Biochemist: The target is a four-helix bundle protein from Pseudomonadota: MTDATLEQFDRAMRGIYDAALRLNPPYRANLFLRMVNEHGGKEAANRLLATRNPSEGFTQLFLRGLENLCLSVEYLVLQKPWRDLFTAEQLAVARKRLIDVQCPLPADDQA

The starting design is a 68-residue minibinder: SITAWDVKILRKLQKQVRRAARAGRKLSAKEKRNIRDAVRYLQSQIDGSDPDFAAELNQLVYEAFVLQ

A model of the two together, with the target as the first chain:
Amino acid sequence: MTDATLEQFDRAMRGIYDAALRLNPPYRANLFLRMVNEHGGKEAANRLLATRNPSEGFTQLFLRGLENLCLSVEYLVLQKPWRDLFTAEQLAVARKRLIDVQCPLPADDQA
Amino acid sequence: SITAWDVKILRKLQKQVRRAARAGRKLSAKEKRNIRDAVRYLQSQIDGSDPDFAAELNQLVYEAFVLQ
């Protein structure tokens, strides 16, 4: 059960890279993809949520339009079933970053 | 208060607007919406403690929305 969820999360993380390529202008999130390849999706997300400031990926999504933040790791981890993979502290970081820039939270993230 | 990330956002927006101006290109409607959303965020971070940042943000707004 948890192993299948981790594999699905890894695919969802890799899907962010593909979605970023379809933005205008395209965002080639190569460092993000390398992190996922080297550490797996779960650990990549752990690292991205442990930083003081949002990542370059979050920055680039934000600058291309607020609506693109639904593609962010911060948005992804707040959704079911992914939210069960993270601590309350990690989810609070993701939530704060989205709230700070006035991005609507996913429906699954109940206050 | 103003964070390092806030300064990064302002600098990227300034570059975007000034590049378009140097090229004689008007900002698209989408670009203006994105800039407006980012400016709204940056305005929400201003608390009077950094008047130079506030002045730079006001200049950005003038360049993006008045000079167009």

Where do they meet?

Structural biologist: Around target Phe62 and Leu63. The binder's first helix contributes Trp5, Lys8, Ile9, Lys12 and Leu13, and its second Lys30, Asn34, Ala38, Arg40 and Tyr41. All structures and binding outcomes here are computed predictions, not measurements.

Biochemist: Binder Trp5 nestles against target Asn53, Pro54, Phe58, Phe62 and Val101 and hydrogen-bonds to Thr59. Does W5L make the binder stick better?

Structural biologist: No, predicted binding is far worse. The mutant has no reliable placement, probably because leucine can neither fill that pocket nor donate the hydrogen bond.

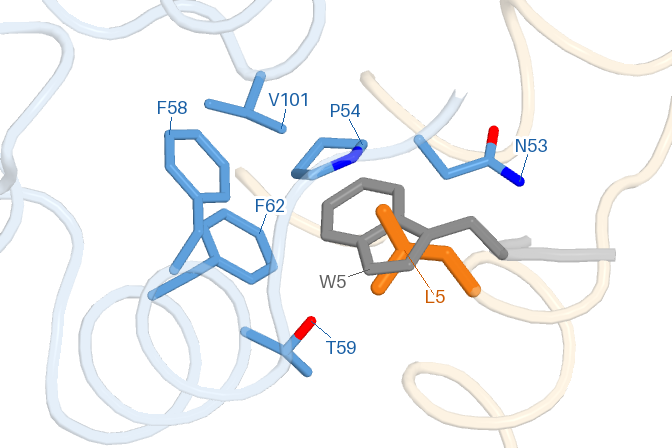
W5L, old side chain gray and new orange, with target Asn53, Pro54, Phe58, Thr59, Phe62 and Val101 in blue. Throughout, dashed lines are the polar contacts of just the one model drawn; the text goes by what most predictions agree on, which may be fewer bonds.

Biochemist: Binder Arg22, in the first helix, has no lasting target contact. In which direction does R22K push binding?

Structural biologist: Hardly anywhere in the prediction, so it isn't kept. Lysine preserves the charge and also stays off the target.

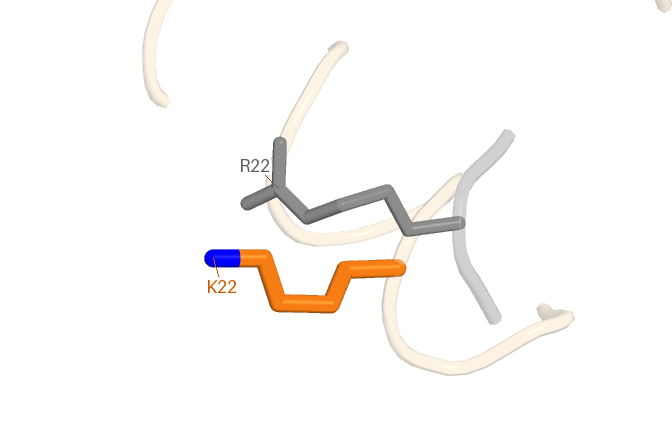
R22K, with no target residue near enough to draw.

Biochemist: Binder Leu13 rests on target Leu63. Is binding worse or better with L13M?

Structural biologist: Far worse, as modelled, with no dependable pose. The contact may need leucine's branched shape, which flexible methionine lacks.

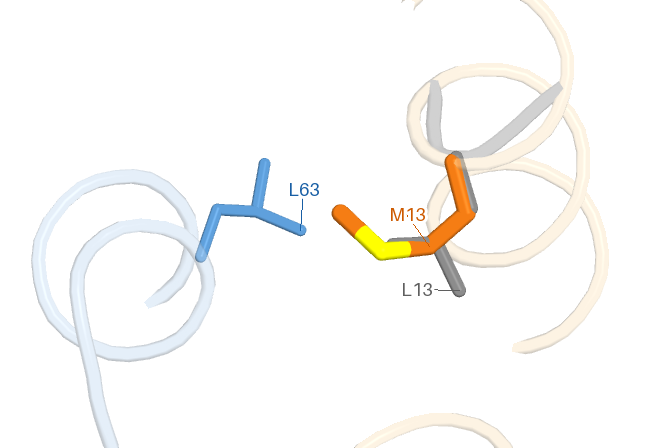
L13M beside target Leu63.

Biochemist: Binder Asn34 hydrogen-bonds to the backbone of target Arg64. Does N34D make a better or a worse binder?

Structural biologist: A far worse one is predicted, and its position is uncertain. Asparagine probably donates to a backbone carbonyl, which charged aspartate cannot do.

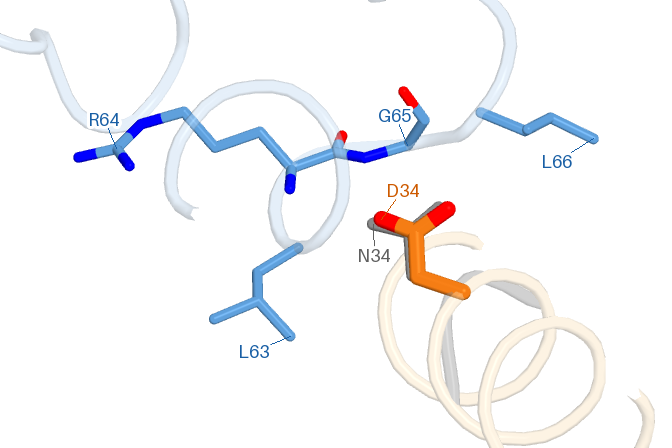
N34D laid onto the earlier pose, with target Leu63, Arg64, Gly65 and Leu66.

Biochemist: Binder Arg40 hydrogen-bonds to target Gln102. Does R40N sacrifice binding strength?

Structural biologist: Yes, much of the predicted strength goes, and no clear pose emerges. Arginine's reach or positive charge may matter.

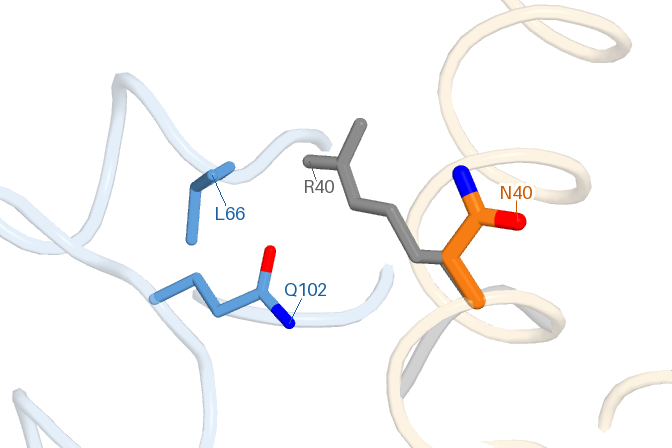
R40N laid onto the earlier pose, with target Leu66 and Gln102.

Biochemist: Back to binder Asn34 and its bond to target Arg64. Does N34Y improve the grip?

Structural biologist: No, computed binding is worse. Tyrosine lies against target Arg64, Gly65 and Glu67, hydrogen-bonding to Glu67, and binder Tyr41 gains target Phe62. That apparently cannot offset losing the original backbone bond and the hydrogen bonds from binder Lys30 and Arg40.

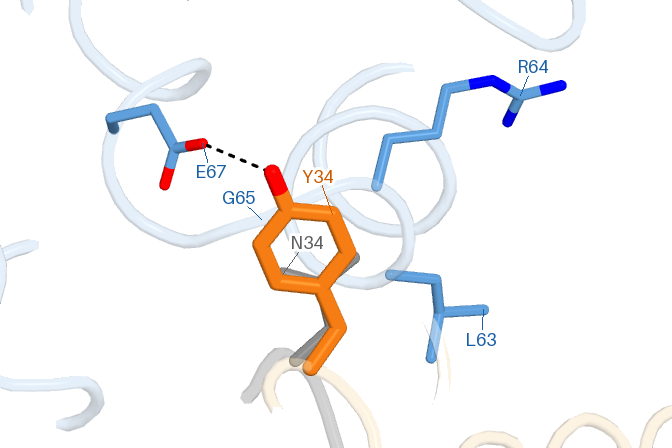
N34Y with target Leu63, Arg64, Gly65 and Glu67.

Biochemist: Binder Ala38 sits against target Phe62. Which way does A38E move binding?

Structural biologist: Sharply downward in the prediction, leaving no trustworthy pose. Glutamate likely forces bulk and charge into a tight hydrophobic spot.

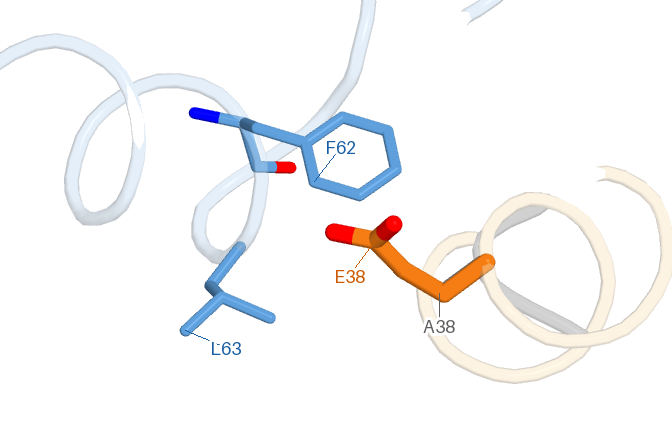
A38E laid onto the earlier pose, with target Phe62 and Leu63.

Biochemist: Is binding worse or better with N34H, again replacing the asparagine bonded to target Arg64?

Structural biologist: Far worse, by prediction. Histidine keeps that backbone bond and touches target Arg64 and Gly65, but binder Lys30 and Arg40 lose their hydrogen bonds. A ring here may unsettle its neighbours, though the contacts don't explain the size of the drop.

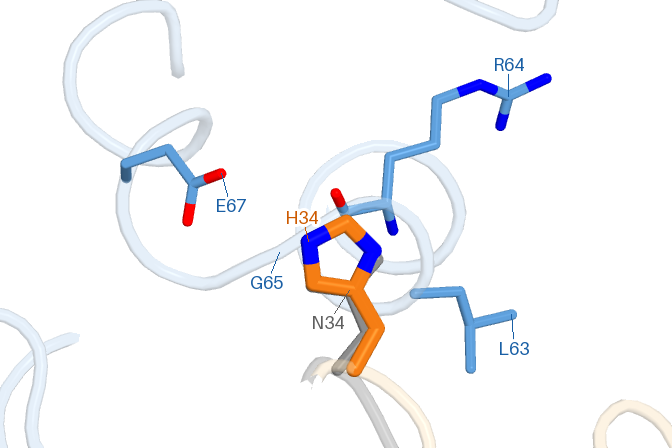
N34H with target Leu63, Arg64, Gly65 and Glu67.

Biochemist: Binder Gln43, in the second helix, has no regular partner on the target. Does Q43A give a better or a worse binder?

Structural biologist: A better one, as modelled, and it becomes the current lead. Alanine has no partner either, but binder Tyr41 gains target Phe62, while binder Arg40 loses its bond to target Gln102. The benefit may be indirect, since alanine favors helices.

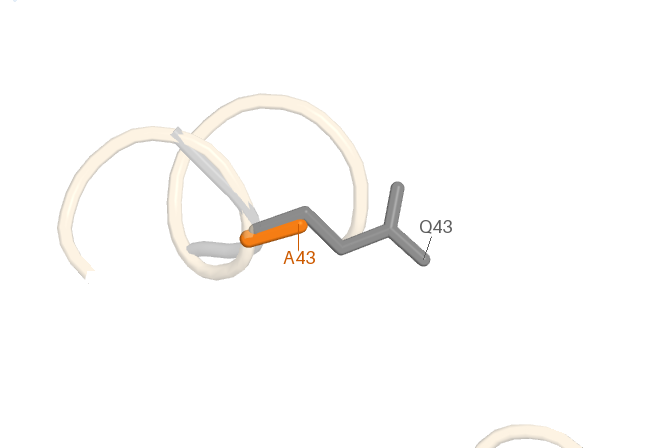
Q43A, with no target residue near enough to draw.

Biochemist: Binder Arg40 now only grazes target Gln102. Does R40Y cost binding strength?

Structural biologist: Yes, the predicted cost is large. The binder docks differently, with tyrosine against target Pro25, Leu63 and Arg64 and hydrogen-bonded to the Leu63 backbone. Arginine seems to offer more than its Gln102 bond, perhaps its charge.

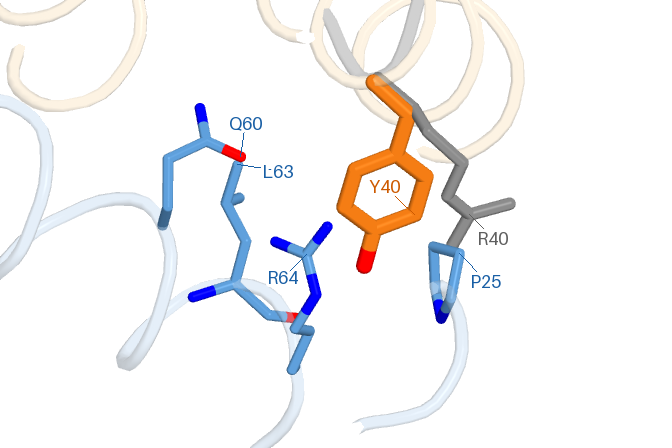
R40Y with target Pro25, Gln60, Leu63 and Arg64, the old binder laid onto the new pose.

Biochemist: Binder Trp5 still fills the pocket by target Phe58 and Phe62. Does W5P help the binder stick?

Structural biologist: No, expected binding is far worse, without a settled pose. Proline removes the large ring and its hydrogen bond, and may also distort the helix.

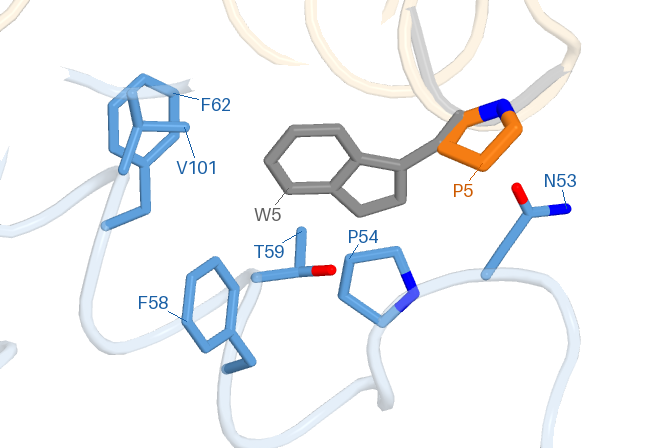
W5P laid onto the earlier pose, with target Asn53, Pro54, Phe58, Thr59, Phe62 and Val101.

Biochemist: Binder Asp37, in the second helix, leans on target Leu66. In which direction does D37T push binding?

Structural biologist: Upward in the prediction, so it joins Q43A in the current lead. Threonine only brushes target Phe62 and Leu66, and the binder's Lys30 and Tyr41 let go of target Arg64 and Phe62, respectively. Contacts don't explain the gain; removing a charge beside hydrophobic residues might.

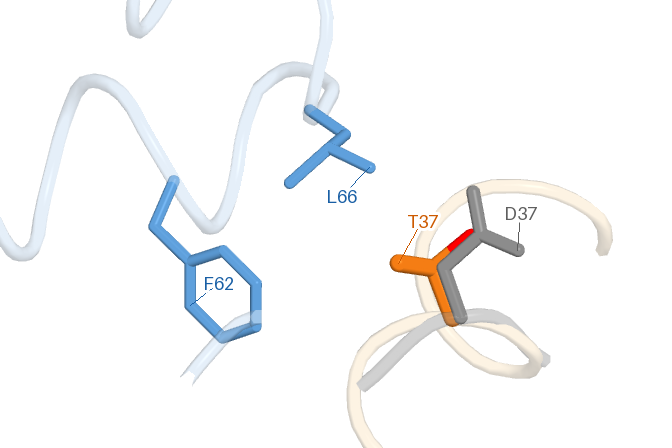
D37T with target Phe62 and Leu66.

Biochemist: Binder Lys12 forms a salt bridge with target Glu56 and lies along Thr59 and Leu63. Is binding worse or better with K12Y?

Structural biologist: Better, as computed, and the current lead takes this mutation too. Tyrosine hydrogen-bonds to target Glu56 and Gln60 while covering Glu56, Thr59 and Leu63. A ring with a polar tip seems to suit this partly hydrophobic, partly polar surface.

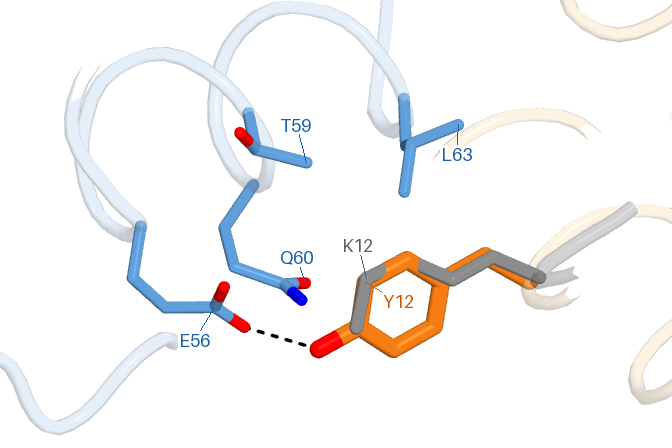
K12Y with target Glu56, Thr59, Gln60 and Leu63.

Biochemist: Binder Tyr41 presses against target Asp100 and Val101. Is the Y41R mutant a better or a worse binder?

Structural biologist: A worse one, by prediction. Arginine hydrogen-bonds to the backbone of target Asp100 but gives up the ring's packing, which is probably worth more.

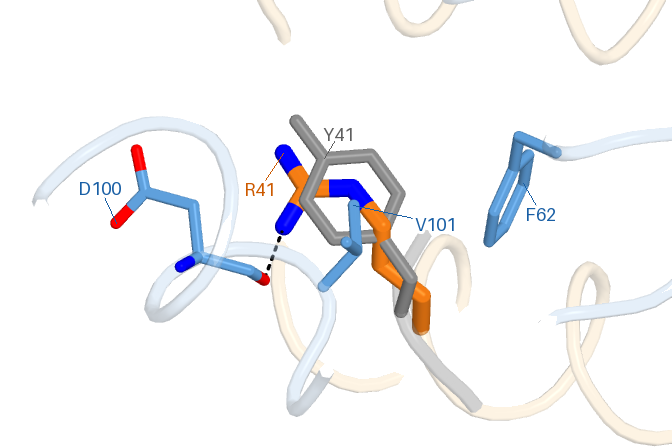
Y41R with target Phe62, Asp100 and Val101.

Biochemist: Binder Lys30 now hydrogen-bonds to the backbone of target Asn24. Does K30T sacrifice strength?

Structural biologist: No, predicted strength is about the same, and the current lead stands. Threonine makes no persistent contact, while binder Asn34 picks up target Gly65. The lysine's bond looks dispensable.

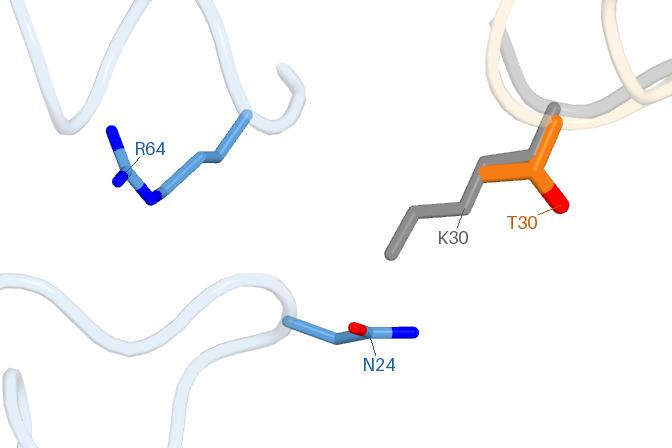
K30T with target Asn24 and Arg64.

Biochemist: Binder Ile9 touches target Phe62 and Leu63. Does I9K tighten binding?

Structural biologist: No, modelled binding is far worse, with no convincing placement. Lysine would presumably bury a charge in the hydrophobic centre.

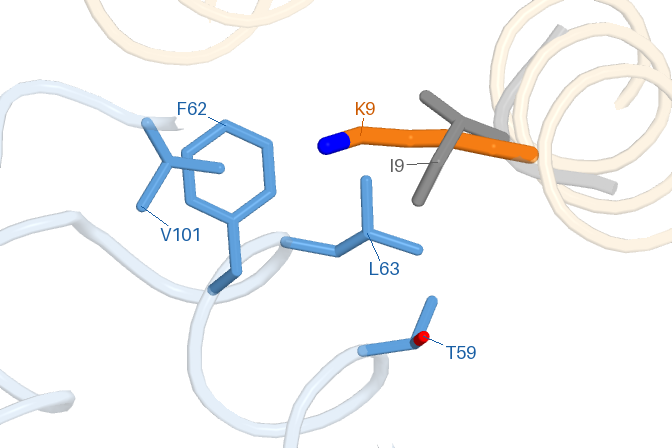
I9K with target Thr59, Phe62, Leu63 and Val101.

Biochemist: Binder Ala38 still meets target Phe62. Where does A38L send binding?

Structural biologist: Steeply downward in the prediction. Leucine reaches target Phe62 and Leu63, and the binder's Lys30 and Tyr41 regain target Arg64 and Phe62. However, binder Ile9 loses target Phe62, and binder Leu13 loses target Leu63. As with glutamate, size is a likely problem, here wedging the first helix away.

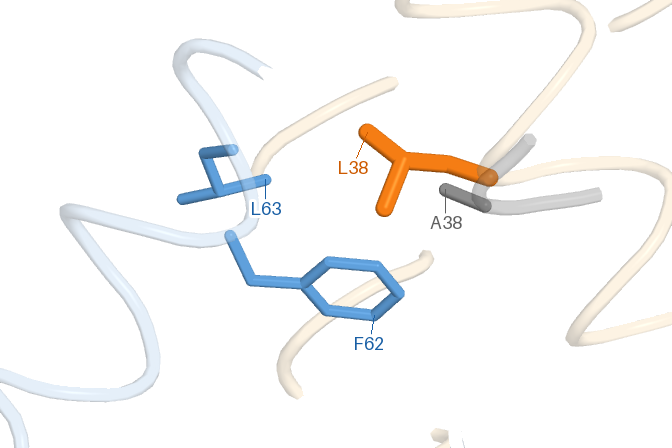
A38L with target Phe62 and Leu63.

Biochemist: Which design comes out best overall?

Structural biologist: The one carrying Q43A, D37T and K12Y, predicted to bind far better than the start: SITAWDVKILRYLQKQVRRAARAGRKLSAKEKRNIRTAVRYLASQIDGSDPDFAAELNQLVYEAFVLQ

Its interface is confidently modelled. Binder Lys8 and Arg33 form salt bridges with target Glu56 and Glu67, respectively, binder Thr37 rests on target Leu66, and binder Arg40 hydrogen-bonds to target Gln102.

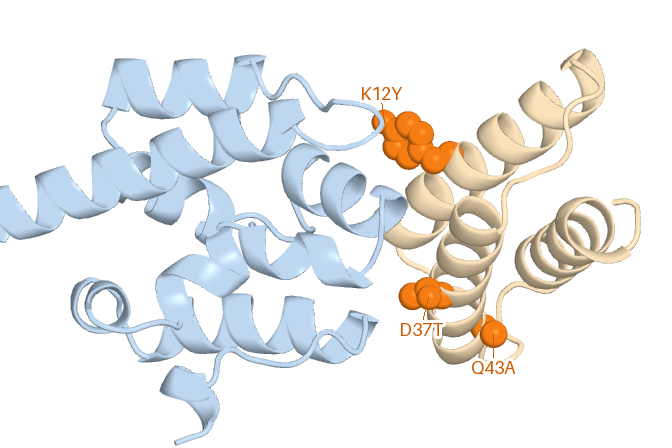
The final complex, target pale blue and binder pale orange, with the side chains changed by K12Y, D37T and Q43A as orange spheres.

Biochemist: So what does this target want from a binder?

Structural biologist: The predictions favor a closely fitted hydrophobic centre around target Phe62 and Leu63. On the binder, that means a large Trp5, branched Ile9 and Leu13, and a small Ala38. Around those, they favor tyrosines at binder positions 12 and 41, a compact hydrogen-bond donor in Asn34, uncharged Thr37, a long, positive Arg40, and alanine outside the interface at 43. Binder positions 22 and 30 tolerate the mutations tried.

They argue against charge in the centre, shrinking Trp5, reshaping Leu13, enlarging Ala38, or putting a ring or an acid at 34. New contacts are a poor bargain when they displace the ones that carry the interface.